# Reading the interface between an antibody Fv and Cadherin-17

The target was human Cadherin-17, cadherin domain: VEMVENSTDPHPIKITQVRWNDPGAQYSLVDKEKLPRFPFSIDQEGDIYVTQPLDREEKDAYVFYAVAKDEYGKPLSYPLEIHVKVKDINDNPPTC

The starting Fv, numbered sequentially along each chain, was: VH: QVQLQESGPGLVKPSETLSLTCTVSGFSISDRYWHWVRQAPGKGLEWLGVILYYGKPFYNTPFTSRLTISVDTSKNQFSLKLSSVTAADTAVYYCARLENNGFQHWGQGTLVTVSS VL: EIVLTQSPDFQSVTPKEKVTITCRASQSVEFNFHWYQQKPDQSPKLLIKHISLLQSGIPSRFSGSGSGTDFTLTINSLEAEDAATYYCQQTNNRPITFGQGTKLEIK

Predicted structure:
């Protein structure tokens, strides 16, 4: 997944979706890097959001995991690895 | 423009089954999660459960033995049945659609009174 | 189950004043926290999604803040039309839960 840094759109912004075929599935994100301000969240529809503007000079990539569990807390599968690359505004040339 | 409309009897006798239908227009029910929420008179909102059209419903714990939520994709409807009702089940019942983590669309609500 | 506790249960407020309503979650709800307004005989109306994202058509005098377990709804310069009951909600875990509500009246 790629995200443009310093987006002016109101946050949070939906960036991707994970979804197991189980309406009882419960989703969470795991930040293995233990960032002091982890800028992503997931909802119970499996939509993943960036919760604040990203700064490519501060951090240009994120790797974290999406986990789905059943109603008893058992994993429905192995964690799904999510990669987010922060694109510079100059990496997206203007259309004008 | 998504619209939801609850329908069903407004009066149900104790020990019988409360049955409601939510008719969805302006959107197909095939790709979303559909919820029931209720509100006893003068009280707060209580989430009852959810269904995705092809999967099993998920019920709030107190209702797992009495509540059935089902879907009819051919009619673009989903339904609620609550068995063995008591006066404590008197409430306004809402159907609602979750959209990007928020209940953006609600039915108008229908009052169901449980009384002899 | 995540319990949401609002404060206060009731508040009578003079027009044009600032109103603050708080909501505390029994465990972290991350960003999955929202505010609703409900007027008598109406369905709830989504005001603020994801802690602070003001929904379309909602006046800018409404704002939300907080993180994790402690959240605040603020109405800056109260209007008469804001008399309603306000609910916080979490969608982090099932079952989805609401706060007990805060009834706001105009003096």
């Amino acid at each position: 997944v790629e995200m443009v840094e310093n987006s002016t759109d109101p946050h949070p912004i939906k960036i991707t979706q994970v979804r197991w075929n189980d309406p009882g599935a419960q989703y969470s994100l795991v930040d293995k890097e233990k960032l002091p301000r982890f800028p992503f969240s997931i909802d119970q529809e499996g939509d993943i959001y960036v919760t604040q503007p990203l700064d490519r000079e501060e951090k240009d990539a994120y790797v974290f995991y999406a986990v789905a569990k059943d109603e008893y807390g058992k994993p429905l599968s192995y964690p799904l690895e999510i990669h987010v690359k922060v694109k510079d505004i100059n990496d997206n040339p203007p259309t004008c | 423009q998504v619209q939801l409309q609850e329908s069903g009897p407004g009066l149900v006798k104790p020990s019988e089954t409360l049955s409601l239908t939510c008719t969805v227009s302006g959107f197909s029910i095939s790709d979303r999660y559909w919820h029931w929420v209720r509100q006893a008179p003068g009280k707060g909102l209580e989430w009852l459960g959810v269904i995705l059209y092809y999967g099993k419903p998920f019920y709030n714990t107190p209702f797992t033995s009495r509540l059935t939520i089902s879907v009819d994709t051919s009619k673009n409807q989903f339904s609620l049945k609550l068995s063995s009702v008591t006066a404590a089940d008197t409430a306004v019942y809402y159907c609602a659609r979750l959209e990007n983590n928020g209940f953006q669309h609600w039915g108008q609500g229908t009052l169901v009174t449980v009384s002899s | 189950e995540i319990v949401l506790t609002q404060s206060p249960d009731f508040q009578s407020v003079t027009p044009k004043e600032k109103v603050t309503i708080t909501c505390r979650a029994s465990q972290s709800v991350e960003f999955n926290f929202h505010w609703y307004q409900q007027k008598p005989d109406q369905s709830p109306k989504l005001l603020i999604k994801h802690i602070s994202l003001l929904q379309s058509g909602i006046p800018s005098r409404f704002s939300g803040s907080g993180s994790g377990t402690d959240f605040t709804l603020t109405i800056n310069s109260l209007e008469a039309e804001d008399a309603a009951t306000y609910y916080c909600q979490q969608t982090n875990n099932r079952p989805i839960t609401f706060g007990q509500g805060t009834k706001l009246e105009i003096k």

All structures and binding outcomes described here were computed, and none was measured.

## CDR-H3 and CDR-L3

The first mutant, VH N100E in CDR-H3, was predicted to bind better than the starting Fv. Both residues hydrogen-bonded to target E45 through their backbone, while VL L53 shifted from target P12 to P10. These contacts did not explain the gain. The mutant became the template, the best design so far and the basis for further edits.

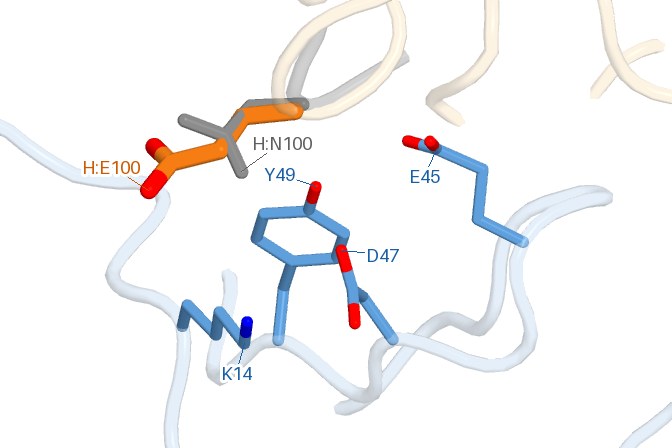
VH N100E is shown with target K14, E45, D47 and Y49, with the old side chain in gray, the new one in orange and target residues in blue. Dashes in these pictures mark polar contacts in a single prediction; the text counts only contacts that most of the models share.

With VH L98S, predicted affinity was far lower. Leucine had rested against target E45, and with the small, polar serine the Fv could not be placed reliably. Lost packing may have mattered in this template, which kept its leucine.

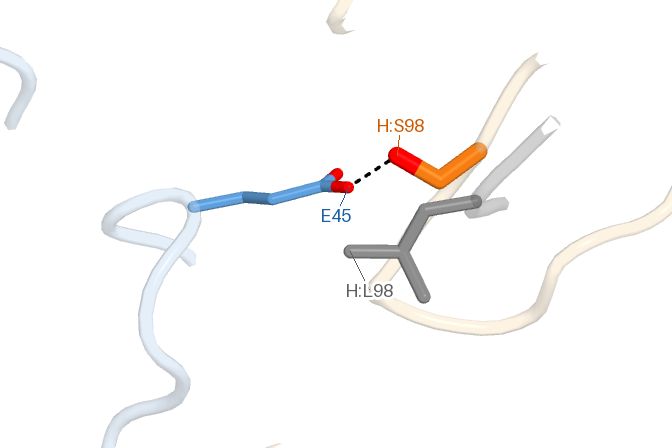
VH L98S is shown with target E45.

VL R94Q, in CDR-L3, came out far behind in the prediction. Arginine had hydrogen-bonded to the backbone of target P23, A25 and Q44, whereas the mutant had no dependable binding mode. Glutamine is shorter and has fewer donors, so it probably could not span both target loops. The arginine stayed.

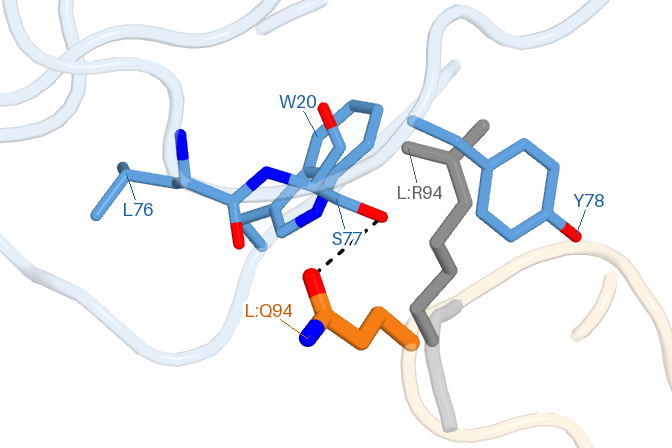
VL R94Q is shown with target W20, L76, S77 and Y78, with the old binder overlaid on the new pose.

## CDR-H2, with sites in other loops

VH F58N left predicted affinity about the same. Asparagine preserved the packing against target G24 and added a hydrogen bond to target E71, but bonds from VH Y54 to target N21 and from VL R94 to target A25 disappeared. Gains and losses may have cancelled, and the edit was not kept.

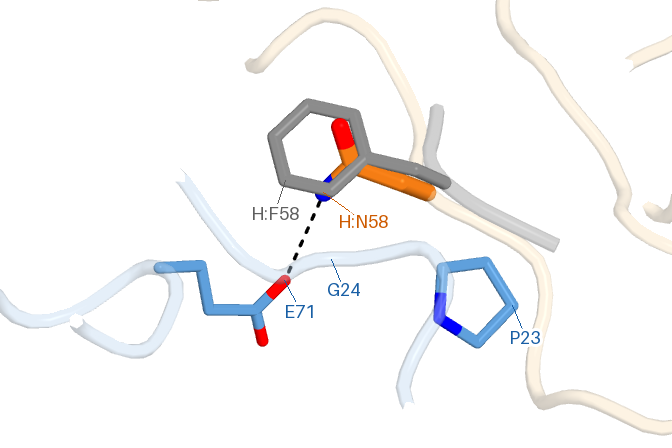
VH F58N is shown with target P23, G24 and E71.

The double mutant VH Y53E+N101H was computed to be strongly unfavorable. VH Y53 had made no consistent contact, while VH N101 had lain against target D43 and bonded through its backbone to target E45. The bulkier histidine may have fitted poorly, but no trustworthy complex emerged and neither edit was tested alone. Both were dropped.

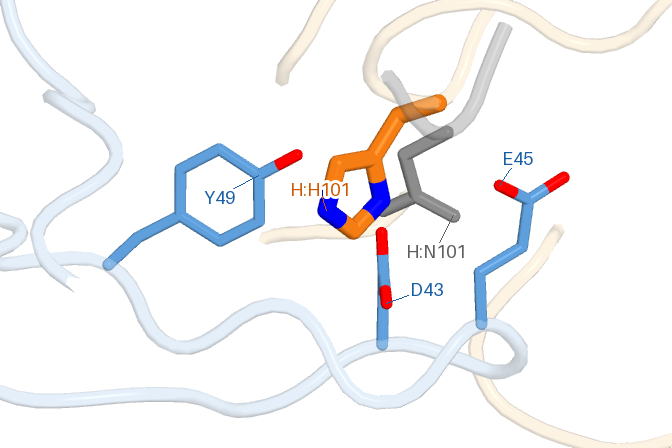
VH N101H is shown with target D43, E45 and Y49.

VH F58K + VL F31V came out level with the template in the prediction. Lysine still touched target G24 and formed a salt bridge with target E71. In CDR-L1, valine retained the contact with target T51 and also reached P12. Pairing with target E71 had again brought no net benefit, perhaps because polar groups must give up water to pair. The template was unchanged.

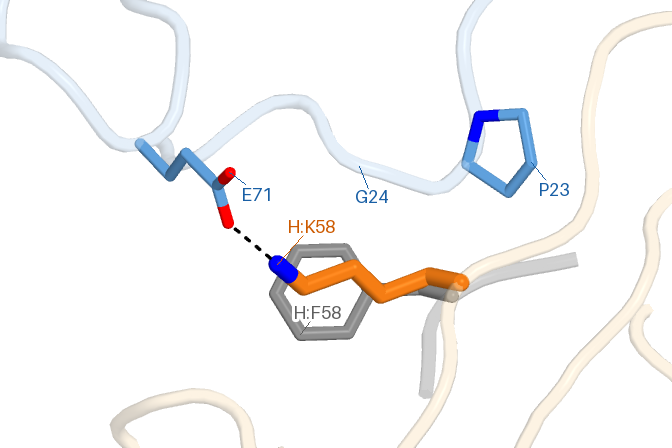
VH F58K is shown with target P23, G24 and E71.

For VH L52N+Y54E, predicted affinity was higher. Leucine had simply packed against target P23; asparagine kept that contact and hydrogen-bonded to both the backbone and side chain of target N21. Glutamate preserved the tyrosine's hydrogen bond to target N21, though not its packing. Nearby, VH Y33 gained a bond to the backbone of target D22, and VH K56 formed a salt bridge with that residue.

This richer polar network plausibly outweighed the loss of the backbone bond between VH E100 and target E45. The two edits entered the template together, with their separate contributions unknown.

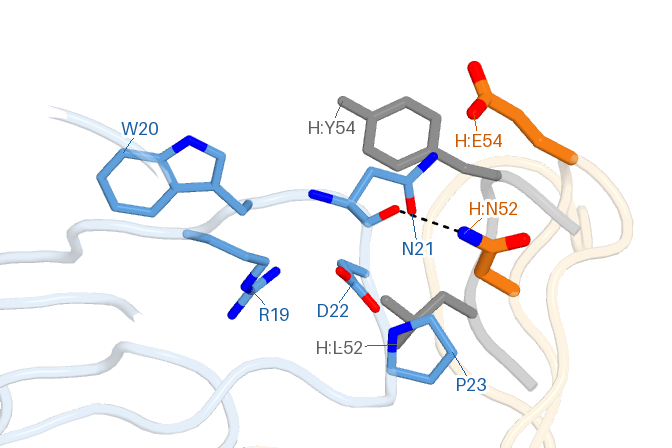
VH L52N+Y54E is shown with target R19, W20, N21, D22 and P23.

VH N52T + VL T91Q was predicted to bind much worse. The mutant yielded no reliable arrangement on the target. Threonine may have been unable to reproduce the asparagine's bonds to target N21, or glutamine may have crowded a spot where VL T91 had only grazed target Q44. Neither edit was carried forward.

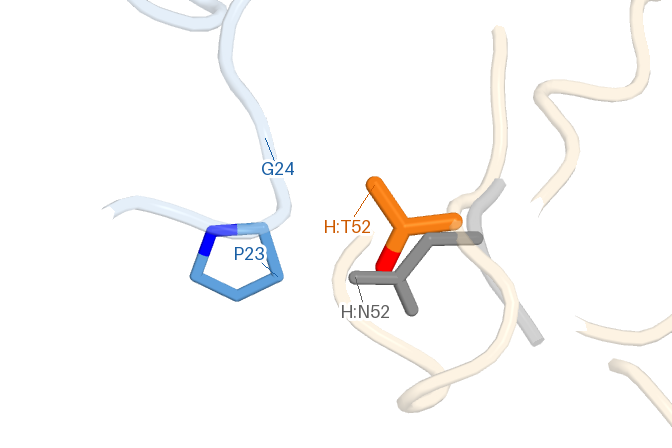
VH N52T is shown with target P23 and G24, with the old binder overlaid on the new pose.

## CDR-H3 and CDR-H1

VH L98S, tried again on the current template, came out ahead in the prediction. Serine replaced leucine's packing against target E45 with a hydrogen bond, a natural pairing for a hydroxyl and a carboxylate. VH E100 regained its backbone bond to target E45, despite now lying near the acidic target D47, and VH N101 bonded to the backbone of target Q44.

The same edit had been strongly unfavorable in the prediction before VH L52N+Y54E was present. That pair may have seated the Fv so that serine could reach its partner, showing why an edit's value can depend on its background. VH S98 joined the template.

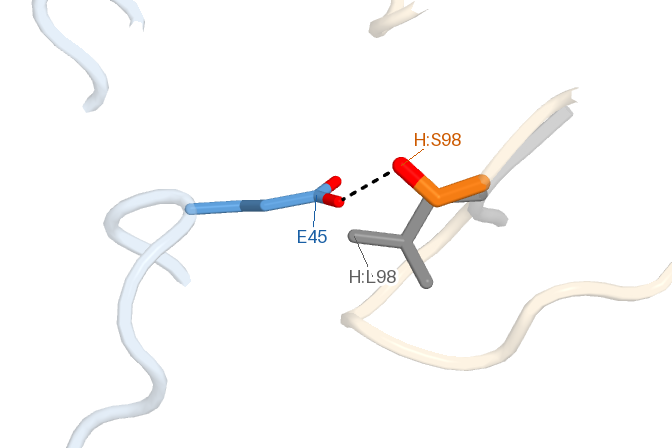
VH L98S is shown with target E45.

VH R32D+N101M was computed to be unfavorable. Aspartate removed a close approach of like charges between VH R32 and target R19, which now formed a salt bridge with VH D31. Methionine kept the packing along target D43, Q44 and E45 and the backbone bond to E45, but lost the asparagine's side-chain bonds to Q44 and E45. VH Y33 also let go of target D22. Either edit could have been responsible, and both were set aside.

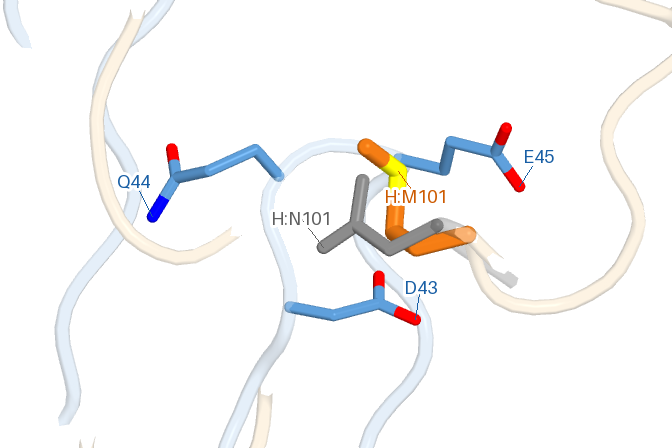
VH N101M is shown with target D43, Q44 and E45.

VH E100Q made little difference to predicted binding. Glutamine kept the backbone bond to target E45, removed the like-charge pairing with target D47 and leaned on target Y49. A negative charge therefore seemed unnecessary here, and the earlier gain over asparagine may have reflected side-chain length. The template retained glutamate.

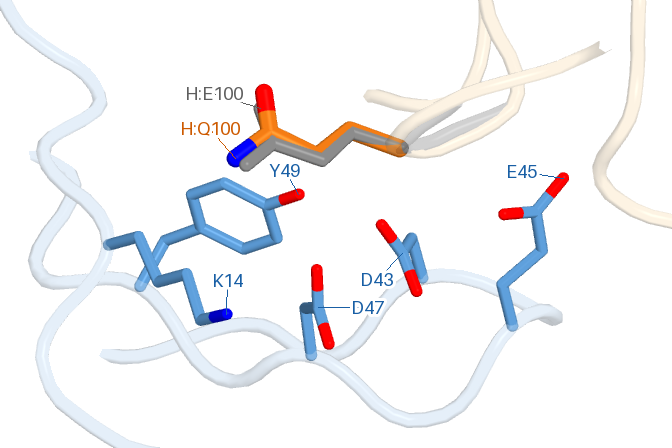
VH E100Q is shown with target K14, D43, E45, D47 and Y49.

With VH R32G, predicted affinity was much lower. Glycine ended the apparent repulsion with target R19 but made no lasting contact itself. Although VH E100 gained a salt bridge to target K14, VH Y33 lost its hold on target D22 and VH E54 lost its bond to target N21. Both replacements of VH R32 had coincided with lost VH Y33 contacts, suggesting that arginine helped position its neighbor. It was retained.

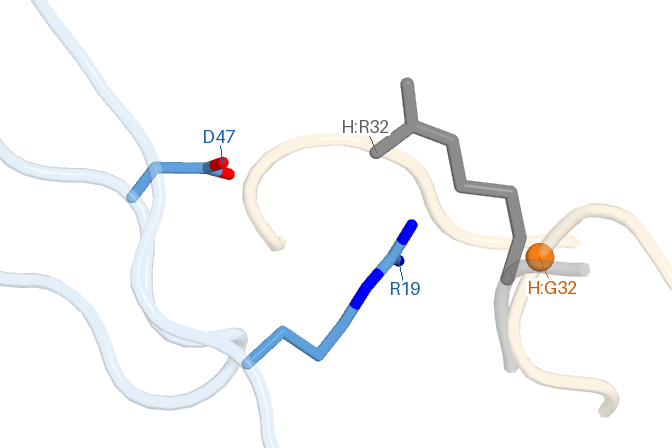
VH R32G is shown with target R19 and D47.

## The VL side and the neighboring VH loops

VL L53V, in CDR-L2, was predicted to bind worse. The shorter valine touched target P12 instead of P10. Across the interface, VH Y33 lost its contacts with target D22, and VH N52 lost a bond to target N21. A small shift of the whole Fv could have linked these changes. Leucine stayed in the template.

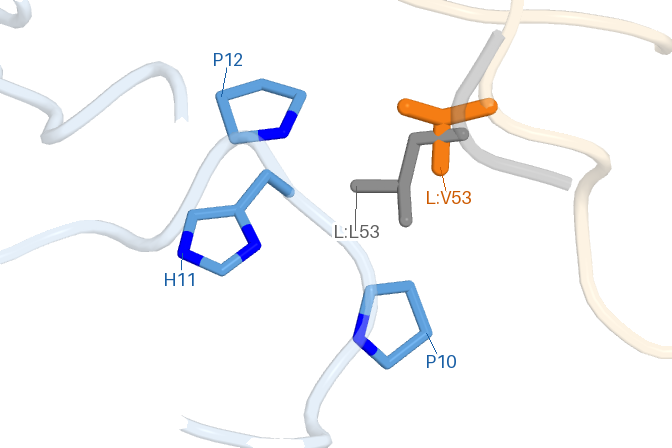
VL L53V is shown with target P10, H11 and P12.

VH E100N + VL F31V came out behind in the prediction. Asparagine kept the backbone bond to target E45 and added a hydrogen bond to target D47, but neighboring VH N101 lost its side-chain bond to target E45. VL F31 had by now covered target P12, S41, I42, D43 and Y49, whereas valine only brushed the surface. That broader role may explain why valine had been tolerated in an earlier pair, although the shorter residue at VH 100 could equally have caused the decline. Neither edit was kept.

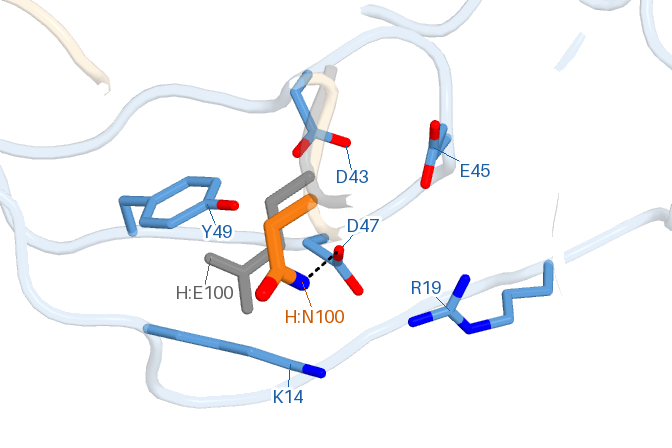
VH E100N is shown with target K14, R19, D43, E45, D47 and Y49.

VH Y33S, in CDR-H1, was computed to be highly unfavorable. Tyrosine had hydrogen-bonded to the backbone of target W20 and D22 while packing against target D22, P23 and E45. With serine, no convincing complex was modelled. Serine offers a hydroxyl without the ring or its reach, and probably could not connect the two target loops. Tyrosine remained.

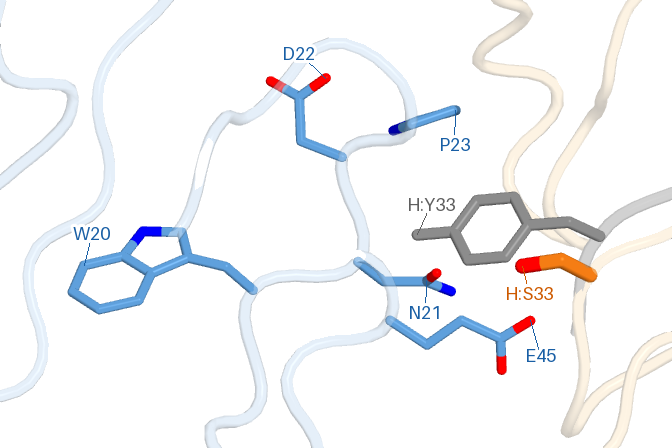
VH Y33S is shown with target W20, N21, D22, P23 and E45.

## The whole interface

The best design carried VH L52N+Y54E+L98S+N100E with an unchanged VL. It was predicted to bind far better than the starting Fv, with moderate confidence in the modelled interface.

Its sequence was: VH: QVQLQESGPGLVKPSETLSLTCTVSGFSISDRYWHWVRQAPGKGLEWLGVINYEGKPFYNTPFTSRLTISVDTSKNQFSLKLSSVTAADTAVYYCARSEENGFQHWGQGTLVTVSS VL: EIVLTQSPDFQSVTPKEKVTITCRASQSVEFNFHWYQQKPDQSPKLLIKHISLLQSGIPSRFSGSGSGTDFTLTINSLEAEDAATYYCQQTNNRPITFGQGTKLEIK

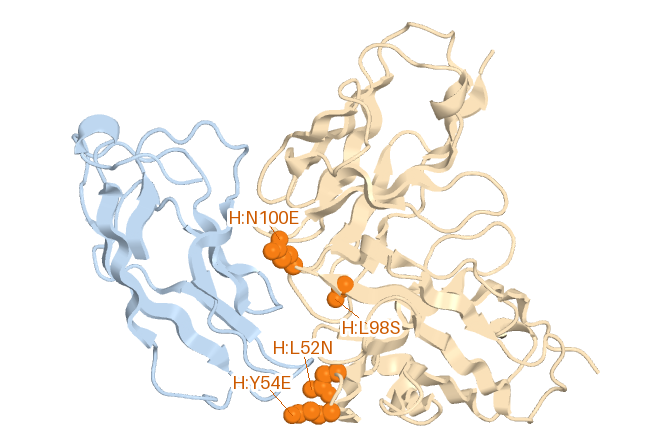
The final complex is shown with the target in pale blue, the binder in pale orange and the side chains that differ from the start as orange spheres.

The predictions favored a binder that hydrogen-bonded to two target loops, W20 to A25 and Q44 to E45, often through their backbone. A tyrosine at VH 33 and an arginine at VL 94 each reached both loops. The polar pair VH N52 and E54 suited target N21, while VH N101 and, once that pair was present, VH S98 suited target E45. At VH 100, glutamate and glutamine served about equally. On the VL side, the preferred design kept an aromatic ring at position 31 and leucine at 53.

The predictions argued against shortening VH Y33, VL R94 or VL L53, and against removing VH R32 merely because it lay near a like charge. VH 58 tolerated polar replacements, but bonding to target E71 from there offered no predicted advantage.